# Designing a minibinder against the lipoprotein Blc

A tryptophan sits in a greasy loop of Blc, an outer membrane lipoprotein from Alysiella, among leucines, isoleucines and prolines. A 69-residue minibinder is modelled against this loop and the neighbouring strands. All structures and binding outcomes here come from computation, and none from measurement.

Target sequence: MKIPKNTLLSCLLSLMIAPSFAQTPTASAPQKPQSVQSVEKIDVARYMGTWHEIARLPLIYQEKCLGDVQAHYTLQADNTVQIINSCRQANGDVAQSVGKAWLQNQGGSQLKVSFLPKILRWLPIGRGDYWILRLDADYQTVLIGTPNRQYLWVLSRSPKLDERVLQDYLQTAREQGFDLCQLIVNP

Starting binder: SMEELKEEFREKLKVLDDYLKRNPGAKVTKAIYDLIKEVIKTGQVDKLTEAVKVTNEEYFRVPLPDEDQ

Predicted starting complex, target first:
Amino acid sequence: MKIPKNTLLSCLLSLMIAPSFAQTPTASAPQKPQSVQSVEKIDVARYMGTWHEIARLPLIYQEKCLGDVQAHYTLQADNTVQIINSCRQANGDVAQSVGKAWLQNQGGSQLKVSFLPKILRWLPIGRGDYWILRLDADYQTVLIGTPNRQYLWVLSRSPKLDERVLQDYLQTAREQGFDLCQLIVNP
Amino acid sequence: SMEELKEEFREKLKVLDDYLKRNPGAKVTKAIYDLIKEVIKTGQVDKLTEAVKVTNEEYFRVPLPDEDQ
């Protein structure tokens, strides 16, 4: 057989050995991390205030929002966070939702959230996951996701975000294993 | 543990029962109350967990139309 020169082809046997190089396979370089990774620590008080939604994965319960999608976070005396989400609807009305978050790690980068009525907010089951995956040093842009990778947001202190910054944050999401095929970028 | 969870739920049901008597229009609270009772009876949390989790992970959902917030 040949040795290096393959021509042979020839003749008979040799064949297309190569193709079974299907084992070439797969560079099994890791395509994404085994689990989603939040940042180690944030300054929780500095994180509070208003954040505008720049981009997200699809939501069941936001299809009526036309624009001005934002969240306002207020740290409470008991170290929980009040959440006020709002958006403008097509009819001109502002829709608003009030929730609560609890810090789950010492670094303040993983929270649980609830939008249940206040009398039920103690309920520990079914709380949503809020994980901060990236936050810049000036607290101007944040990437948030769920550990099951079903939901993702890019938020900014300003209602508009530089496109190059947005693309850099979206790349972080891809490296974390999020599928952005259906990503929605607000105008 | 499940037994610790059930005991916490039994305590909270007393509070919720009184609340629902005073607030008969609290439909969301009543629906969750009924699911909490099911967990106490069966130990199965899946229905309660699913009823709440998807909504809580969609941060910008349409607000719940519930006066007990």

Each variant is built on the running best, initially the starting binder, and compared with it. Mutated positions belong to the binder, and the residues they touch belong to the target.

## Variant 1

Problem: What follows from K to E at position 12 and Y to F at position 59? K12 lies against target W122. Y59, in the binder's tail loop, contacts F115, Y130 and W153, and its backbone hydrogen-bonds to N85.

Solution: Predicted binding is greatly reduced, and the pair is dropped. No reliable pose emerges. Glutamate may suit a tryptophan ring less than lysine does, but the missing tyrosine hydroxyl could also matter.

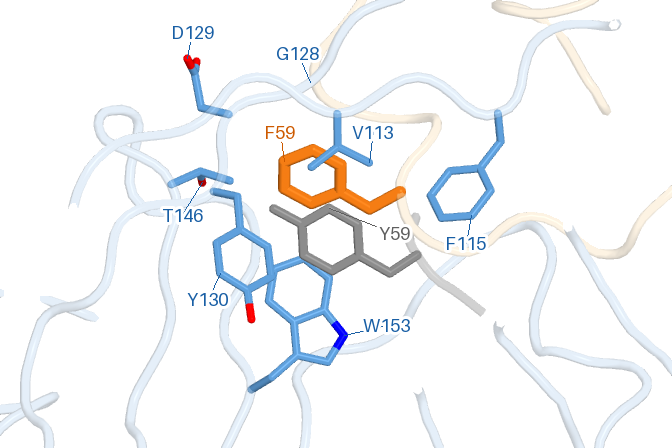
Y to F at position 59 near target F115, Y130 and W153, with the old side chain gray, the new one orange and target residues blue. These views use one predicted model apiece and draw its polar contacts as dashes; a bond that most other predictions lack is treated as absent in the text.

## Variant 2

Problem: E8 and K12, on the first helix, both touch target W122. How do E to I at position 8 and K to R at position 12 fare?

Solution: Predicted binding is essentially unchanged, so the starting binder stays. Both replacements still touch W122. Arginine keeps a long, positive side chain, and position 8 apparently need not be acidic.

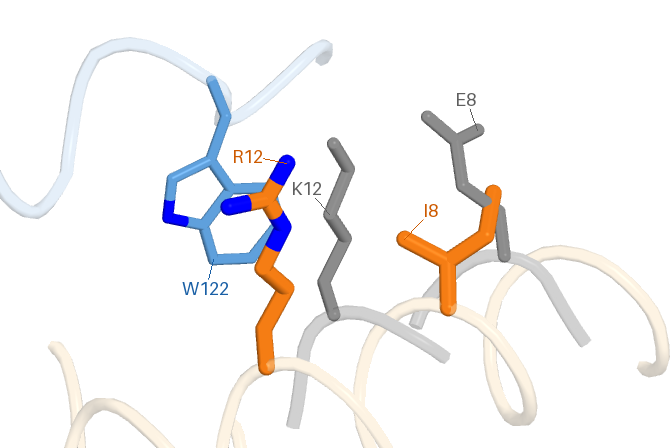
E to I at position 8 and K to R at position 12, with target W122.

## Variant 3

Problem: What about V to A at position 28 with V to Y at position 52? V28, on the second helix, meets target P117. V52, on the third, rests against L116 and G126.

Solution: This is a far poorer predicted binder and is set aside. Its placement is uncertain. Tyrosine may be too bulky so near the target backbone, while alanine offers P117 less surface.

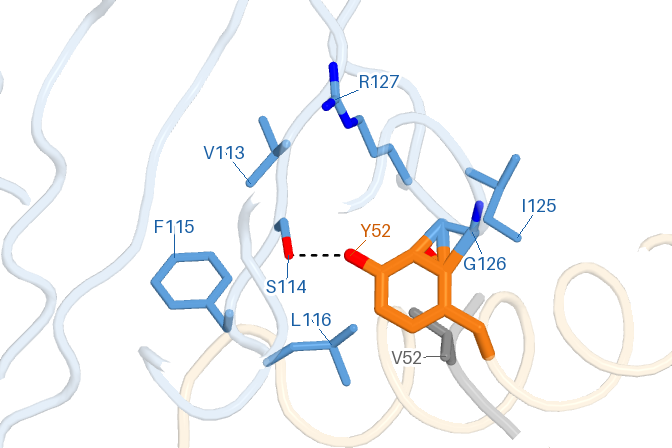
V to Y at position 52 beside target L116 and G126.

## Variant 4

Problem: Binder N56 touches target S114 and R127 and hydrogen-bonds to the backbone of F115 and G126. F60 contacts V69, Q70, A71 and W153. What do N to Q at position 56 and F to E at position 60 do?

Solution: Predicted affinity decreases sharply, and neither mutation is kept. The model cannot settle on a pose. A longer amide could misalign the hydrogen bonds, and a charge is probably costly among largely nonpolar neighbours.

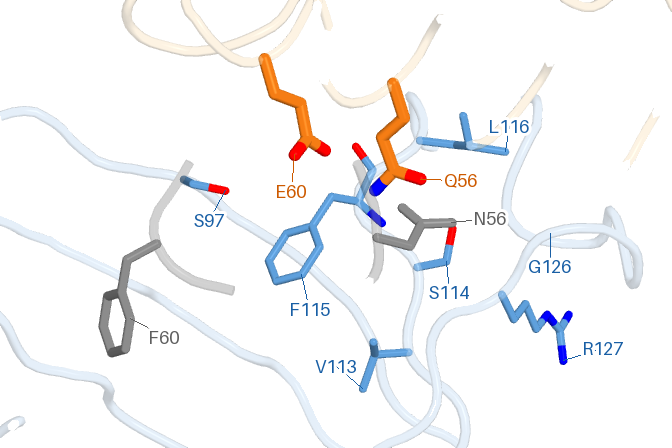
N to Q at position 56 and F to E at position 60, overlaid on the earlier pose near target S97, F115 and G126.

## Variant 5

Problem: What is the effect of V to Y at position 28 and E to Y at position 57? V28 touches target P117, while E57, on the third helix, touches Y151 and lies near the like-charged D129.

Solution: Predicted affinity increases greatly, making this the running best. Y28 covers L116, P117 and L120. Y57 lies against G128, T146, Y151 and W153 and hydrogen-bonds to the backbone of D129. Broader packing and relief of charge repulsion probably help, though the two mutations share the credit.

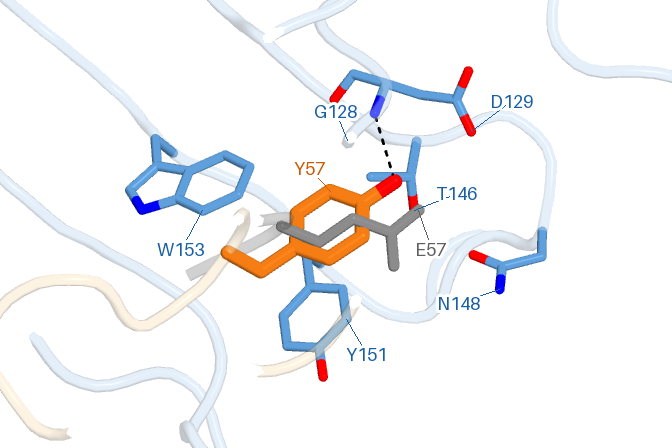
E to Y at position 57 among target G128, D129, T146, Y151 and W153.

## Variant 6

Problem: L16, on the first helix, contacts target I119 and L120. L48, on the third, only grazes L123 and I125. How do L to I at position 16 and L to F at position 48 compare?

Solution: The variant is a much poorer predicted binder, and both leucines stay. There is no dependable pose to inspect. Earlier branching or a larger ring may disturb helix packing, even though both replacements are hydrophobic.

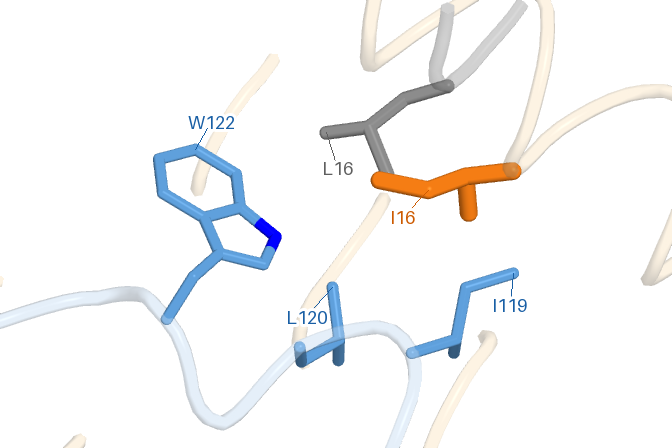
L to I at position 16 beside target I119, L120 and W122.

## Variant 7

Problem: In the tail, R61 touches target E63 and L64 touches P117. What comes of R to F at position 61 and L to F at position 64?

Solution: Predicted binding is strongly reduced, so the running best stands. F61 meets L59 and N85, but F64 merely brushes F115. Binder E58 loses its contact with L59 and its hydrogen bond to the I60 backbone. The rings seem to rearrange the tail at the expense of existing contacts.

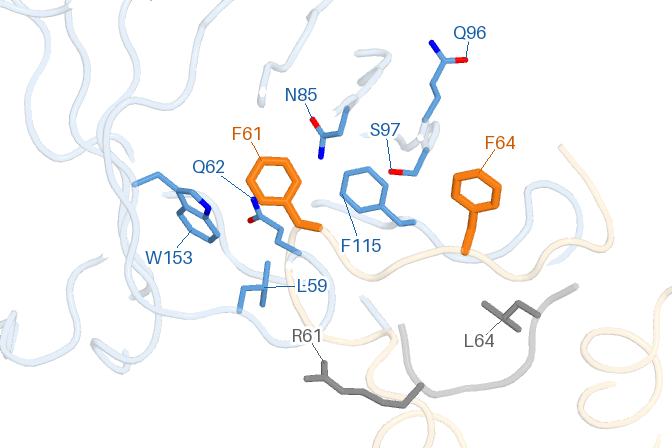
R to F at position 61 and L to F at position 64 near target L59, N85 and F115, with the old binder overlaid on the new pose.

## Variant 8

Problem: What happens with N to M at position 56 and E to R at position 58? N56 hydrogen-bonds to the backbone of target F115 and G126. E58 contacts L59, I60 and Y61 and hydrogen-bonds to the I60 backbone.

Solution: Predicted affinity decreases steeply, and the variant is discarded. No trustworthy pose is found. Methionine cannot replace an amide's hydrogen bonds, nor can arginine accept one as glutamate does, so either mutation could be responsible.

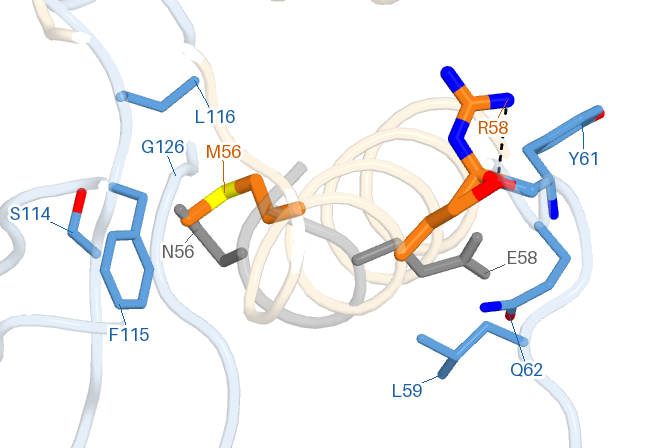
N to M at position 56 and E to R at position 58 near target L59, Y61, F115 and G126.

## Variant 9

Problem: K12 still touches target W122, and the backbone of Y59 now hydrogen-bonds to S97. How do K to L at position 12 and Y to F at position 59 perform?

Solution: Predicted binding is much reduced, and neither is retained. The pose is again unresolved. As in variant 1, both the positive charge and the hydroxyl disappear, leaving their roles entangled.

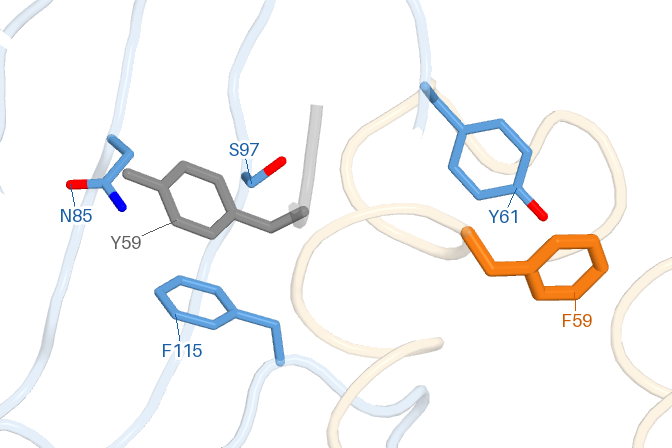
Y to F at position 59, overlaid on the earlier pose near target Y61, N85, S97 and F115.

## Variant 10

Problem: What results from Y to V at position 28 and N to Q at position 56? Y28 covers target L116, P117 and L120, and N56 bonds to the F115 and G126 backbone.

Solution: A far poorer predicted binder results, and it is not carried forward. V28 reaches only P117. Q56 touches S114, R127 and G128 but makes neither hydrogen bond. Thinner packing and lost polar contacts plausibly add up.

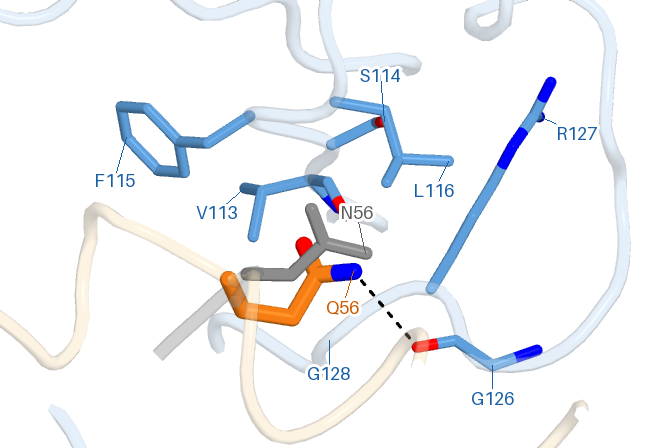
N to Q at position 56 among target S114, F115, G126, R127 and G128.

## Variant 11

Problem: With K12 against target W122 and N56 bonded to F115 and G126, what do K to R at position 12 and N to Q at position 56 bring?

Solution: Predicted affinity decreases, leaving the running best in place. R12 still meets W122. Q56 keeps the backbone bond to F115 but loses the one to G126. Since arginine is tolerated in variant 2, glutamine's extra length is the likelier cause.

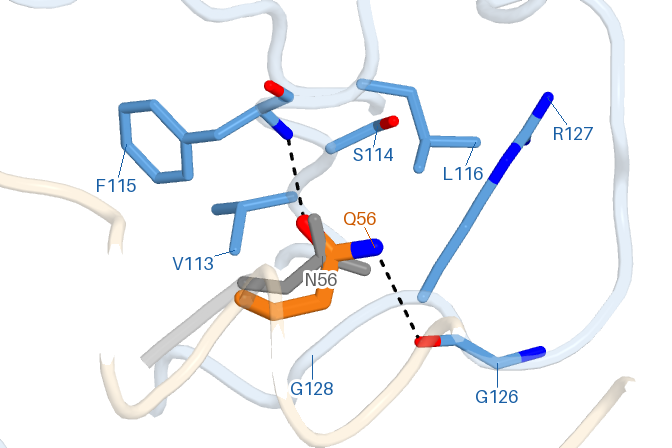
N to Q at position 56 beside target S114, F115 and G126.

## Variant 12

Problem: T55, on the third helix, touches target L116, and F60 now touches N85. What about T to V at position 55 and F to M at position 60?

Solution: Predicted binding is improved, and this becomes the running best. V55 contacts both F115 and L116. M60 lies against F115 and W153, with its backbone hydrogen-bonded to N85 and S97. Binder R61 also gains a hydrogen bond to N85. Valine probably suits the greasy patch, and flexible methionine may help the tail settle, but neither is tested alone.

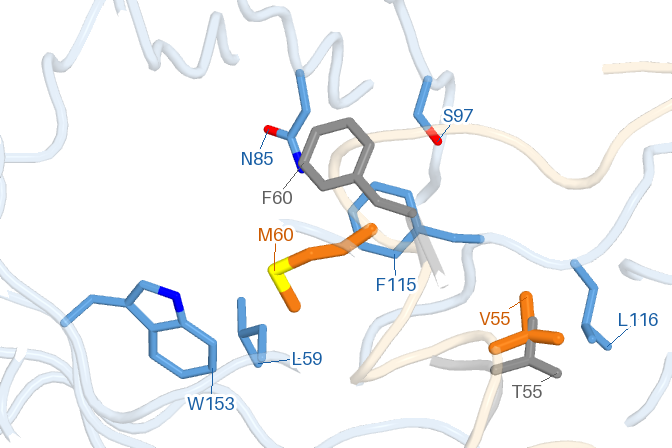
T to V at position 55 and F to M at position 60 near target N85, S97, F115, L116 and W153, with the old binder overlaid on the new pose.

## Variant 13

Problem: Y57 contacts target G128, T146 and Y151 and bonds to the D129 backbone. V62, in the tail, lightly touches Y61, C65, Q89, A95 and S97. What follows from Y to E at position 57 and V to N at position 62?

Solution: Predicted binding is severely reduced, and the pair is rejected. E57 only skims Y151, N62 just reaches K64, and binder M60 loses its backbone bond to N85. Losing the ring and shifting the tail may both contribute.

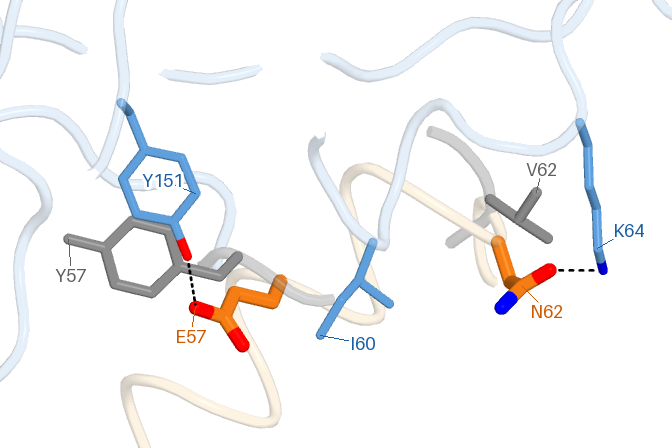
Y to E at position 57 and V to N at position 62 near target I60, K64 and Y151, with the old binder overlaid on the new pose.

## Variant 14

Problem: How do K to R at position 12 and Y to E at position 57 fare together? K12 touches target W122, while Y57 spans G128, T146 and Y151 and bonds to D129.

Solution: This is a poorer predicted binder, so the running best holds. R12 keeps W122, but E57 retains only Y151. Variants 5 and 13 support the inference that this spot prefers tyrosine to an acid.

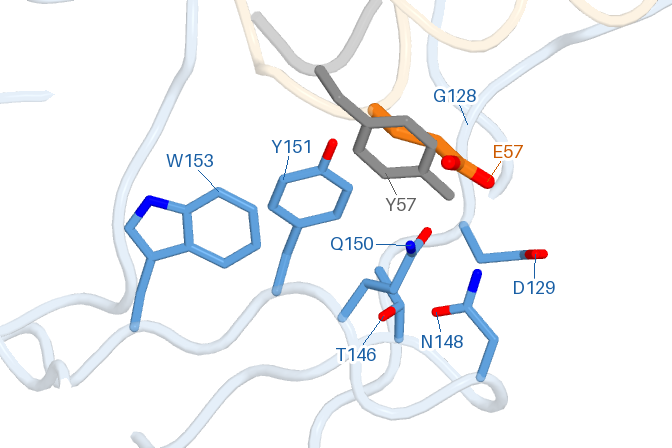
Y to E at position 57 among target G128, D129, T146 and Y151.

## Variant 15

Problem: F9, on the first helix, contacts target W122 and L123, and Y59 now rests on Y61. What do F to I at position 9 and Y to F at position 59 do?

Solution: Predicted affinity decreases, and neither mutation is adopted. I9 has no consistent target contact, and F59 trades Y61 for a backbone bond to S97. Isoleucine may be too short to reach W122, although every variant containing F59 is a poorer predicted binder.

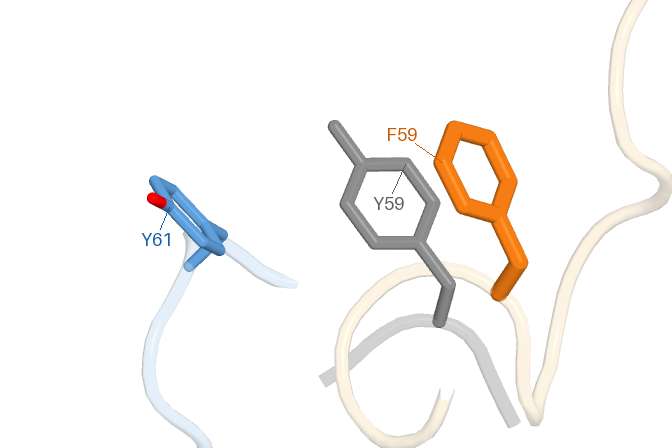
Y to F at position 59 beside target Y61.

## The final design

Variant 12 is the best overall, a far better predicted binder than the start, with a confidently modelled interface. It carries V to Y at position 28, T to V at position 55, E to Y at position 57 and F to M at position 60.

Final binder: SMEELKEEFREKLKVLDDYLKRNPGAKYTKAIYDLIKEVIKTGQVDKLTEAVKVVNYEYMRVPLPDEDQ

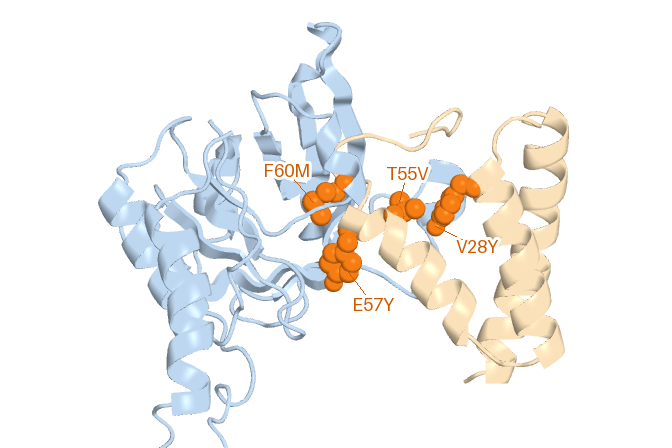
The final complex, with the target pale blue, the binder pale orange and side chains that differ from the start as orange spheres.

## What this target wants

Because mutations come in pairs, single-position preferences are inferences. Along the target loop from F115 to I125, the predictions favor fitted hydrophobic packing from binder F9, L16, Y28, V52 and V55, with lysine or arginine at position 12 against W122.

They also favor a short amide at position 56 for the target's F115 and G126 backbone, tyrosine at 57 beside Y151, and glutamate at 58 for the I60 backbone. In the tail, they favor tyrosine at 59, methionine at 60 against F115 and W153, and arginine at 61, which forms a salt bridge with target E53.

The predictions argue against acids at binder positions 12, 57 and 60, longer side chains at 56, and aromatic rings at 48, 52, 61 and 64.